Designing a minibinder against a Colwellia DUF4426 protein

An arginine stands out on the strands that form this site, offering a binder both a positive charge and a long, partly nonpolar side chain. The target is a DUF4426 domain-containing protein from Colwellia, or possibly one domain of it, and the binder has 86 residues.

Target sequence: MKYITAIVFSFLSLNVIAEDGLVTQFVITKTIKISEESETRQIYNNAVLVNFNDVHSIDFKGQYTFKITTRTDDFKKVNLLINLKDISTGKPYYVGGHAMDLTVGDSASFELNHSNTNITYSVQLDTSYGKLP

Starting binder: MKVKLEINTSGLPEGFGEKFAKDVKKALKEAVEEAKKAGDDIDELVDRIIKKIKKVAKKLFKKYKLDSVDAGSLNFSNYVKVTVEN

Predicted structure:
Amino acid sequence: MKYITAIVFSFLSLNVIAEDGLVTQFVITKTIKISEESETRQIYNNAVLVNFNDVHSIDFKGQYTFKITTRTDDFKKVNLLINLKDISTGKPYYVGGHAMDLTVGDSASFELNHSNTNITYSVQLDTSYGKLP
Amino acid sequence: MKVKLEINTSGLPEGFGEKFAKDVKKALKEAVEEAKKAGDDIDELVDRIIKKIKKVAKKLFKKYKLDSVDAGSLNFSNYVKVTVEN
Repeated sequence: MKYITAIVFSFLSLNVIAEDGLVTQFVITKTIKISEESETRQIYNNAVLVNFNDVHSIDFKGQYTFKITTRTDDFKKVNLLINLKDISTGKPYYVGGHAMDLTVGDSASFELNHSNTNITYSVQLDTSYGKLP
Repeated sequence: MKVKLEINTSGLPEGFGEKFAKDVKKALKEAVEEAKKAGDDIDELVDRIIKKIKKVAKKLFKKYKLDSVDAGSLNFSNYVKVTVEN
């Protein structure tokens, strides 16, 4: 009787372990240069909660598809791959991708240029832990 | 500089979208007023707007404990389109 109770308790302790995910708060700034004197900036702010060591594709209706791929061995240092598609113009197109290494809690910033165009995308990321549902 | 705001609150729990839109609009008005007083160029104005919107979004996370929503369903659909004309 006593040994069975200890085994059950040890098993229950193991079930608590992997409930954290990655929160990525991001700002995408799309710059469209119309002329040297005229430009448009569109600022998009959002956040996603994703699993570690997984691939998530999130469609933000009418604006962007944001794809985030994470890889980590220790859940602290993470390799992130970000892929961005612009769906705002009626002809969706792939903007580009950016890979980085960071520690959760870090911020990062990078630019993606749409080739052959007057359009630049700036991406800012802030990372943190969040509890998975 | 002319600033136009478009807000989409899709994906927020019912009742929260109205407050979020109100707070974003207030934050944008503050950013524009501060930028006018400081004589900001477009890069400086955009930086103010980004900082203000991030602060509103963080406050929403804390107040409503949205960390319990489904992965990928946490969506603060907001953006500001800035058209710079003389």

All structures and effects on binding here are computed judgments of a modelled interface, and none is measured.

At the start, the binder's second helix lies across target Val27, Arg41, Ile43 and Asn45, while its third strand meets target Gln42 and Tyr44. Each trial makes one substitution in the binder and is compared with the incumbent, the best design so far.

Trial 1. What does p.Val82Lys do in the third strand?

Prediction: Computed binding goes down sharply. Valine only grazes target Arg41, yet with lysine no reliable bound arrangement emerges. A long, charged side chain may be hard to accommodate here.

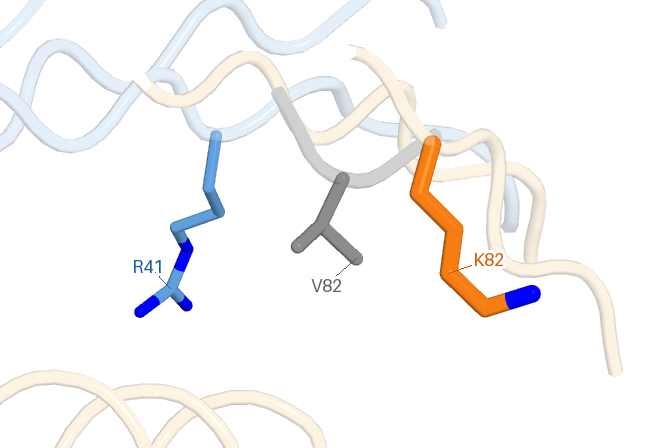
Binder p.Val82Lys is overlaid on the earlier pose near target Arg41, with the old side chain gray, the new one orange and target residues blue. Each close-up shows one of several predicted models, with close polar atoms joined by dashes; the text goes by what most predictions agree on, which may be fewer bonds.

Trial 2. How does p.Val84Arg fare, further along that strand?

Prediction: It is a poorer predicted binder. Valine brushes target Glu39, whereas arginine forms a salt bridge and a backbone hydrogen bond with it and reaches Glu37. However, the binder moves, separating its Val46 from target Ile43 and its Tyr79 from target Tyr44. Those losses may outweigh the new charge pair.

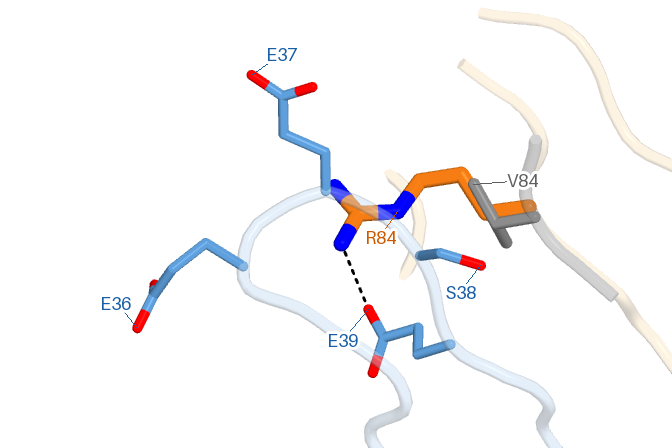
Binder p.Val84Arg is shown with target Glu37, Ser38 and Glu39.

Trial 3. What follows from p.Tyr79Ser in the third strand?

Prediction: The substitution is predicted to be harmless, but brings no gain and is not kept. Serine still touches target Tyr44 in an adjusted pose, suggesting that the aromatic ring is dispensable in this design.

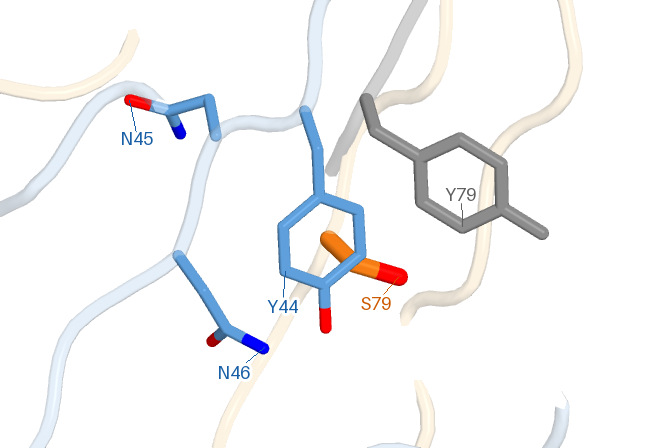
Binder p.Tyr79Ser is shown in the new pose with target Tyr44, Asn45 and Asn46.

Trial 4. What happens with p.Ile42Glu in the second helix?

Prediction: The modelled interface deteriorates. Isoleucine rests against target Glu39 and Arg41. Glutamate forms a salt bridge with Arg41 but also brings its negative charge close to Glu39, and the binder shifts. A nonpolar side chain may suit this spot because it can touch both charged neighbours without repelling either.

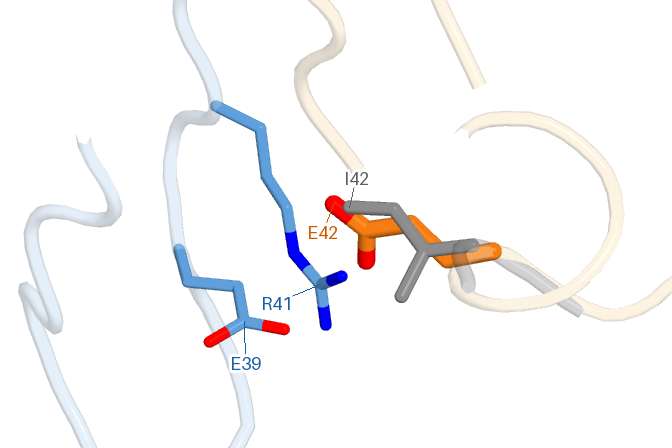
Binder p.Ile42Glu is shown with target Glu39 and Arg41.

Trial 5. What is the effect of p.Ala71Phe in a loop?

Prediction: Computed binding is about level, and alanine stays. Alanine skims target Leu49 and Pro133, while phenylalanine settles against Leu49 as the pose changes. The added hydrophobic contact brings no evident benefit.

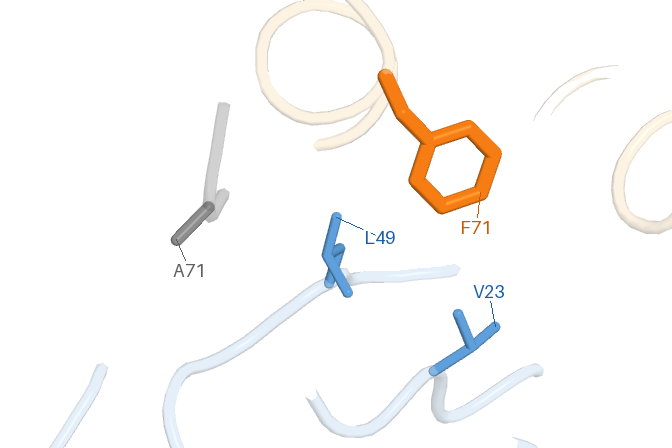
Binder p.Ala71Phe is shown in the new pose with target Val23 and Leu49.

Trial 6. How does the third strand respond to p.Val82His?

Prediction: The variant is expected to be a much weaker binder. Valine's light touch on target Arg41 gives way to a complex that cannot be modelled with confidence. Histidine, like lysine, is larger and more polar than valine and lacks its strand-favoring branched shape.

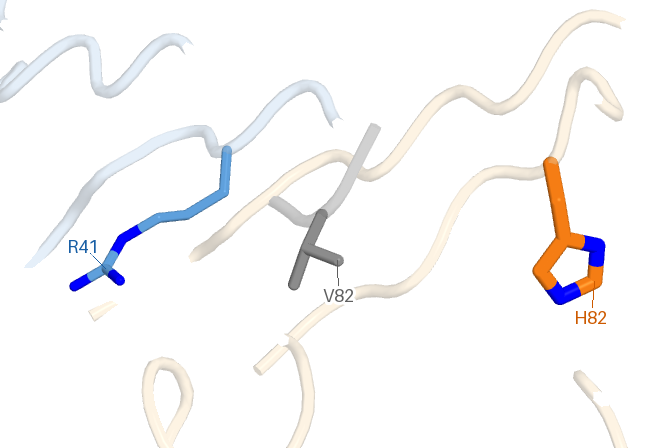
Binder p.Val82His is overlaid on the earlier pose near target Arg41.

Trial 7. What does p.Ala57Leu do in the second helix?

Prediction: The modelled interface is essentially unchanged in quality, so the incumbent stands. Leucine makes fuller contact with target Asn45 than alanine does, and the pose shifts. Extra nonpolar surface may earn little against a polar amide.

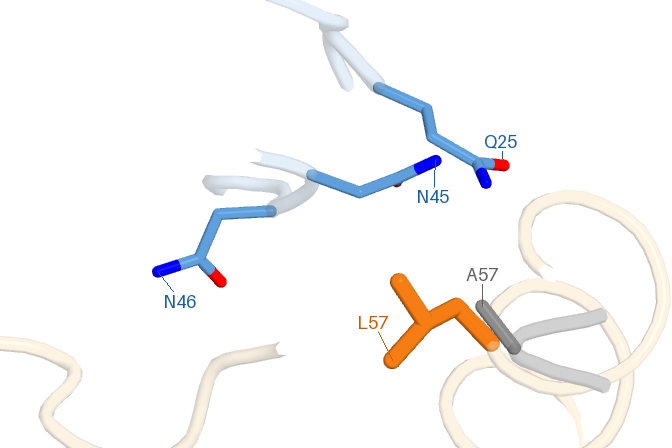
Binder p.Ala57Leu is shown with target Gln25, Asn45 and Asn46.

Trial 8. How does p.Val82Glu fare in the third strand?

Prediction: It is predicted to be very harmful. Although glutamate could in principle pair with nearby target Arg41, no dependable pose results. With lysine, histidine and glutamate faring alike, the likely requirement is a compact, nonpolar strand residue.

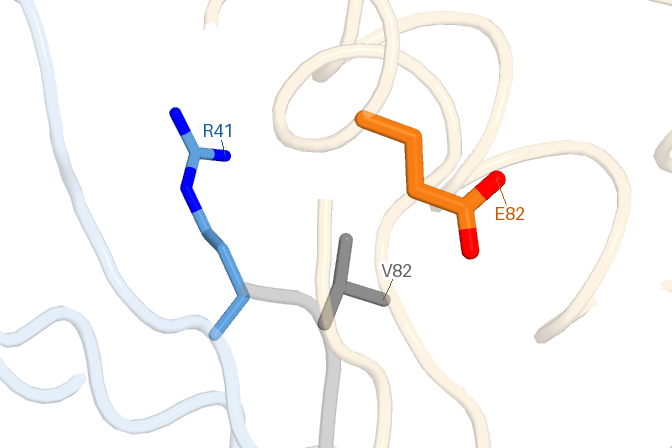
Binder p.Val82Glu is overlaid on the earlier pose near target Arg41.

Trial 9. What follows from p.Leu74Lys in the second strand?

Prediction: This is a better predicted binder, and it becomes the incumbent. Leucine lightly touches target Asn46, Ala47 and Val48, while lysine has no lasting target contact. The binder resettles, bringing its Phe76 against target Ala47 and its Glu85 against target Thr40, and its Asn86 hydrogen bonds to the backbone of target Glu39. The benefit therefore seems indirect.

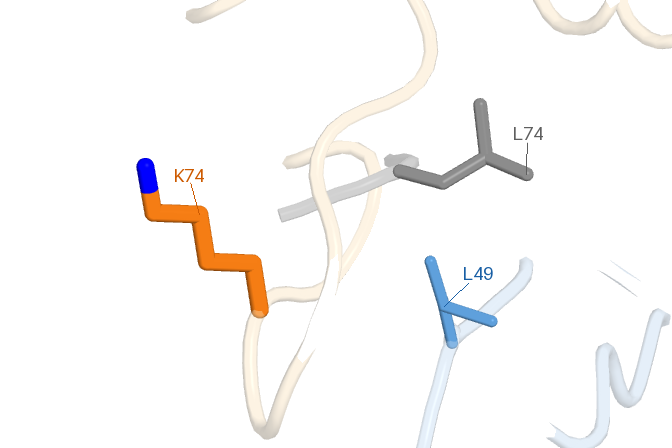
Binder p.Leu74Lys is shown in the new pose with target Leu49.

Trial 10. What happens with p.Val46Ile in the second helix?

Prediction: Computed binding goes down. Both side chains lie against target Arg41 and Ile43, so the contacts do not explain the drop. The space may simply be too snug for an extra carbon.

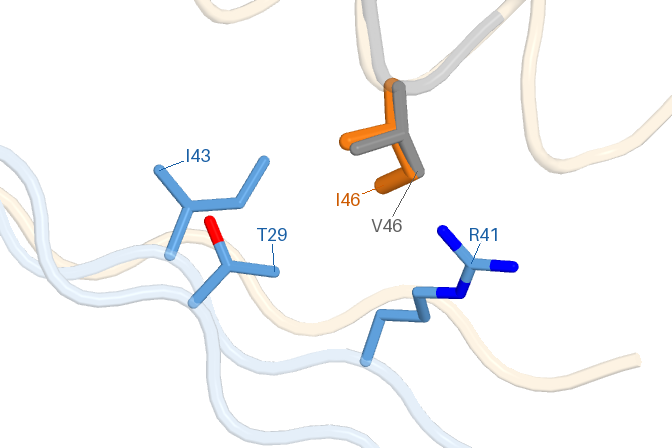
Binder p.Val46Ile is shown with target Thr29, Arg41 and Ile43.

Trial 11. What is the effect of p.Tyr79Leu in the third strand?

Prediction: The variant is expected to be a weaker binder. Tyrosine leans on target Tyr44, but leucine only brushes Asn45 and Asn46. The contacts gained in trial 9 by binder Phe76 and Asn86 also disappear, as does a hydrogen bond from binder Asn78 to target Asn46. Since serine was tolerated earlier, losing the ring may not be the whole explanation.

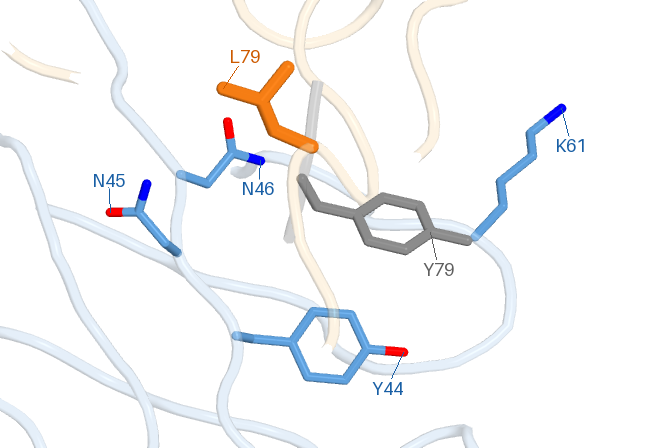
Binder p.Tyr79Leu is shown with target Tyr44, Asn45, Asn46 and Lys61.

Trial 12. How does the second helix respond to p.Asp43Tyr?

Prediction: The modelled interface deteriorates greatly. Aspartate forms a salt bridge with target Arg41, whereas tyrosine merely lies against it. The charge pair appears to be an anchor that a bulky neutral ring cannot replace.

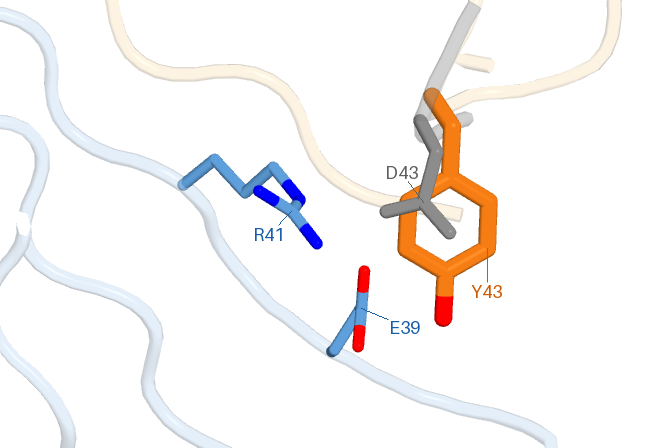
Binder p.Asp43Tyr is shown with target Glu39 and Arg41.

Trial 13. What does p.Val84Lys do in the third strand?

Prediction: It is a far poorer predicted binder. In the incumbent, Val84 makes a backbone hydrogen bond with target Arg41. Lysine bonds with Glu39 instead, and despite new contacts elsewhere, the backbone link from binder Val80 to target Asn45 is lost. Both arginine and lysine here end up at Glu39, suggesting that a positive charge pulls the strand out of register.

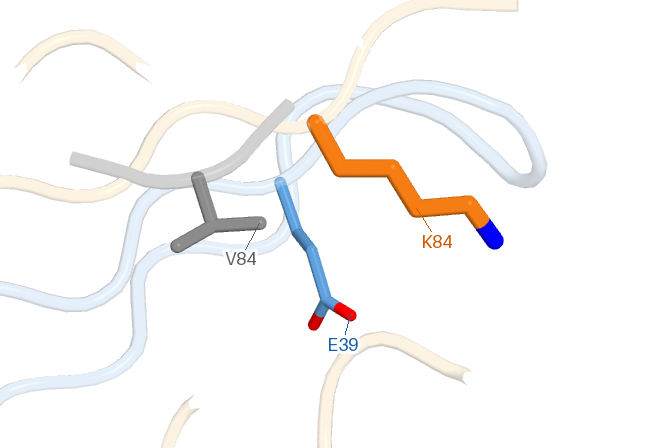
Binder p.Val84Lys is shown in the new pose with target Glu39.

Trial 14. How does p.Ile42His fare in the second helix?

Prediction: The substitution is predicted to be harmful. Histidine keeps isoleucine's contacts with target Glu39 and Arg41, but the pose moves and binder Asp43 comes close to Glu39. Both polar replacements at this position thus leave an acid near that glutamate, a plausible source of repulsion.

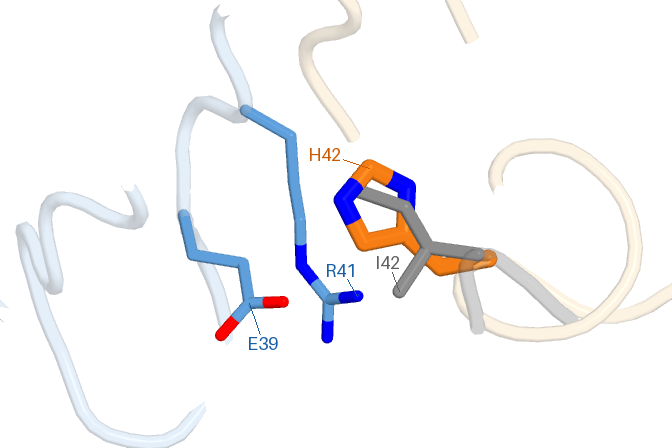
Binder p.Ile42His is shown with target Glu39 and Arg41.

Trial 15. What follows from p.Glu33Lys in the first helix?

Prediction: Computed binding goes up, and the new incumbent carries this substitution along with p.Leu74Lys. Neither glutamate nor lysine keeps in touch with the target. As the binder shifts, its Val69 gains a backbone hydrogen bond with target Leu49, while its Phe76 leaves target Ala47. The contacts do not reveal how the charge reversal causes this.

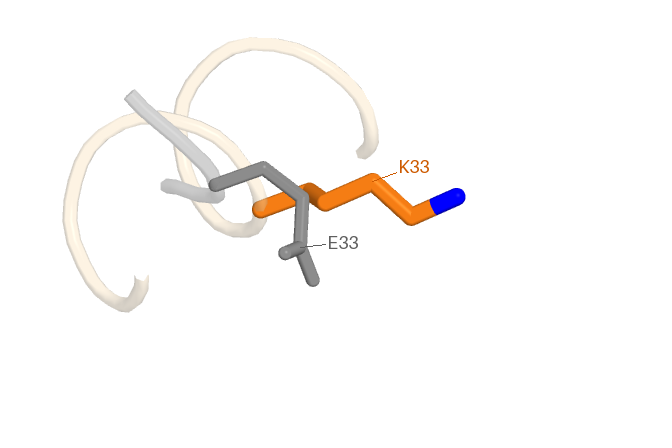
Binder p.Glu33Lys is shown, with no target residue close enough to draw.

Trial 16. What happens with p.Tyr79Leu on this incumbent?

Prediction: The variant is expected to be a much weaker binder. Leucine retains the contact with target Tyr44 and adds Gln63, but the pose changes. Binder Ser68 and Val69 let go of target Leu49, and binder Phe76 parts from target Ile58. In both leucine trials, the cost seems to lie partly in disturbing other contacts.

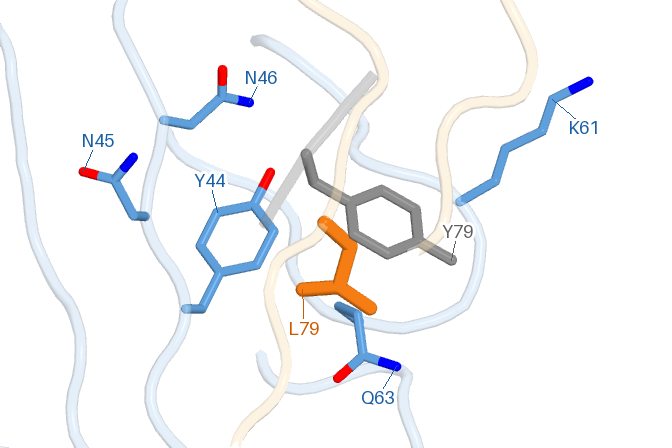
Binder p.Tyr79Leu is shown with target Tyr44, Asn45, Asn46, Lys61 and Gln63.

Trial 17. What is the effect of p.Ser73Phe in the second strand?

Prediction: The modelled interface deteriorates. Serine has no regular target partner, while phenylalanine reaches target Asn51, His56, Leu132 and Pro133. The binder moves, and its Ser68 and Val69 again lose target Leu49, apparently a poor exchange.

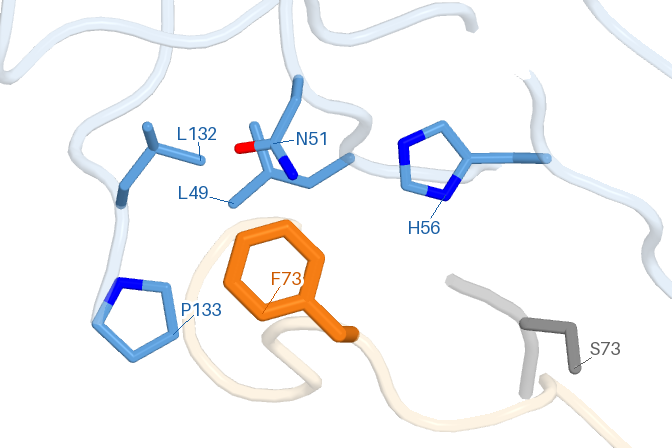
Binder p.Ser73Phe is shown in the new pose with target Leu49, Asn51, His56, Leu132 and Pro133.

The best design overall is the incumbent from trial 15, carrying p.Glu33Lys and p.Leu74Lys. It is a far better predicted binder than the start, with a confidently modelled interface.

Final binder: MKVKLEINTSGLPEGFGEKFAKDVKKALKEAVKEAKKAGDDIDELVDRIIKKIKKVAKKLFKKYKLDSVDAGSKNFSNYVKVTVEN

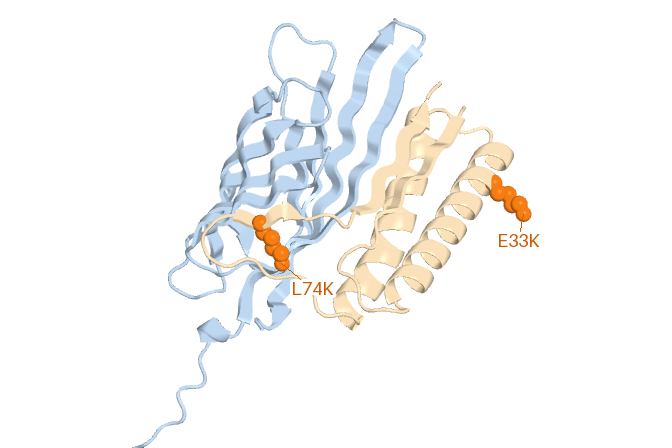
The final complex shows the target in pale blue and the binder in pale orange, with side chains that differ from the start as orange spheres.

For this target, the predictions favor a helix and a strand working together. On the helix, they favor an acid at binder position 43 to pair with target Arg41, flanked by nonpolar Ile42 and compact Val46. Binder Ile49 and Ile50 cover target Ile43, and binder Lys54 pairs with target Asp126, though these positions are untested.

On the strand, binder Val80, Val82 and Val84 make backbone hydrogen bonds with target Asn45, Ile43 and Arg41, respectively. The predictions favor keeping valine at 82 and 84, and tyrosine over leucine at 79. They also favor preserving the binder loop's hold on target Leu49, and lysine at binder positions 33 and 74, away from steady contact.

The changes to avoid, by these predictions, are polar residues at 42 or 82, positive charge at 84, loss of the acid at 43, and added bulk at 46 or 73.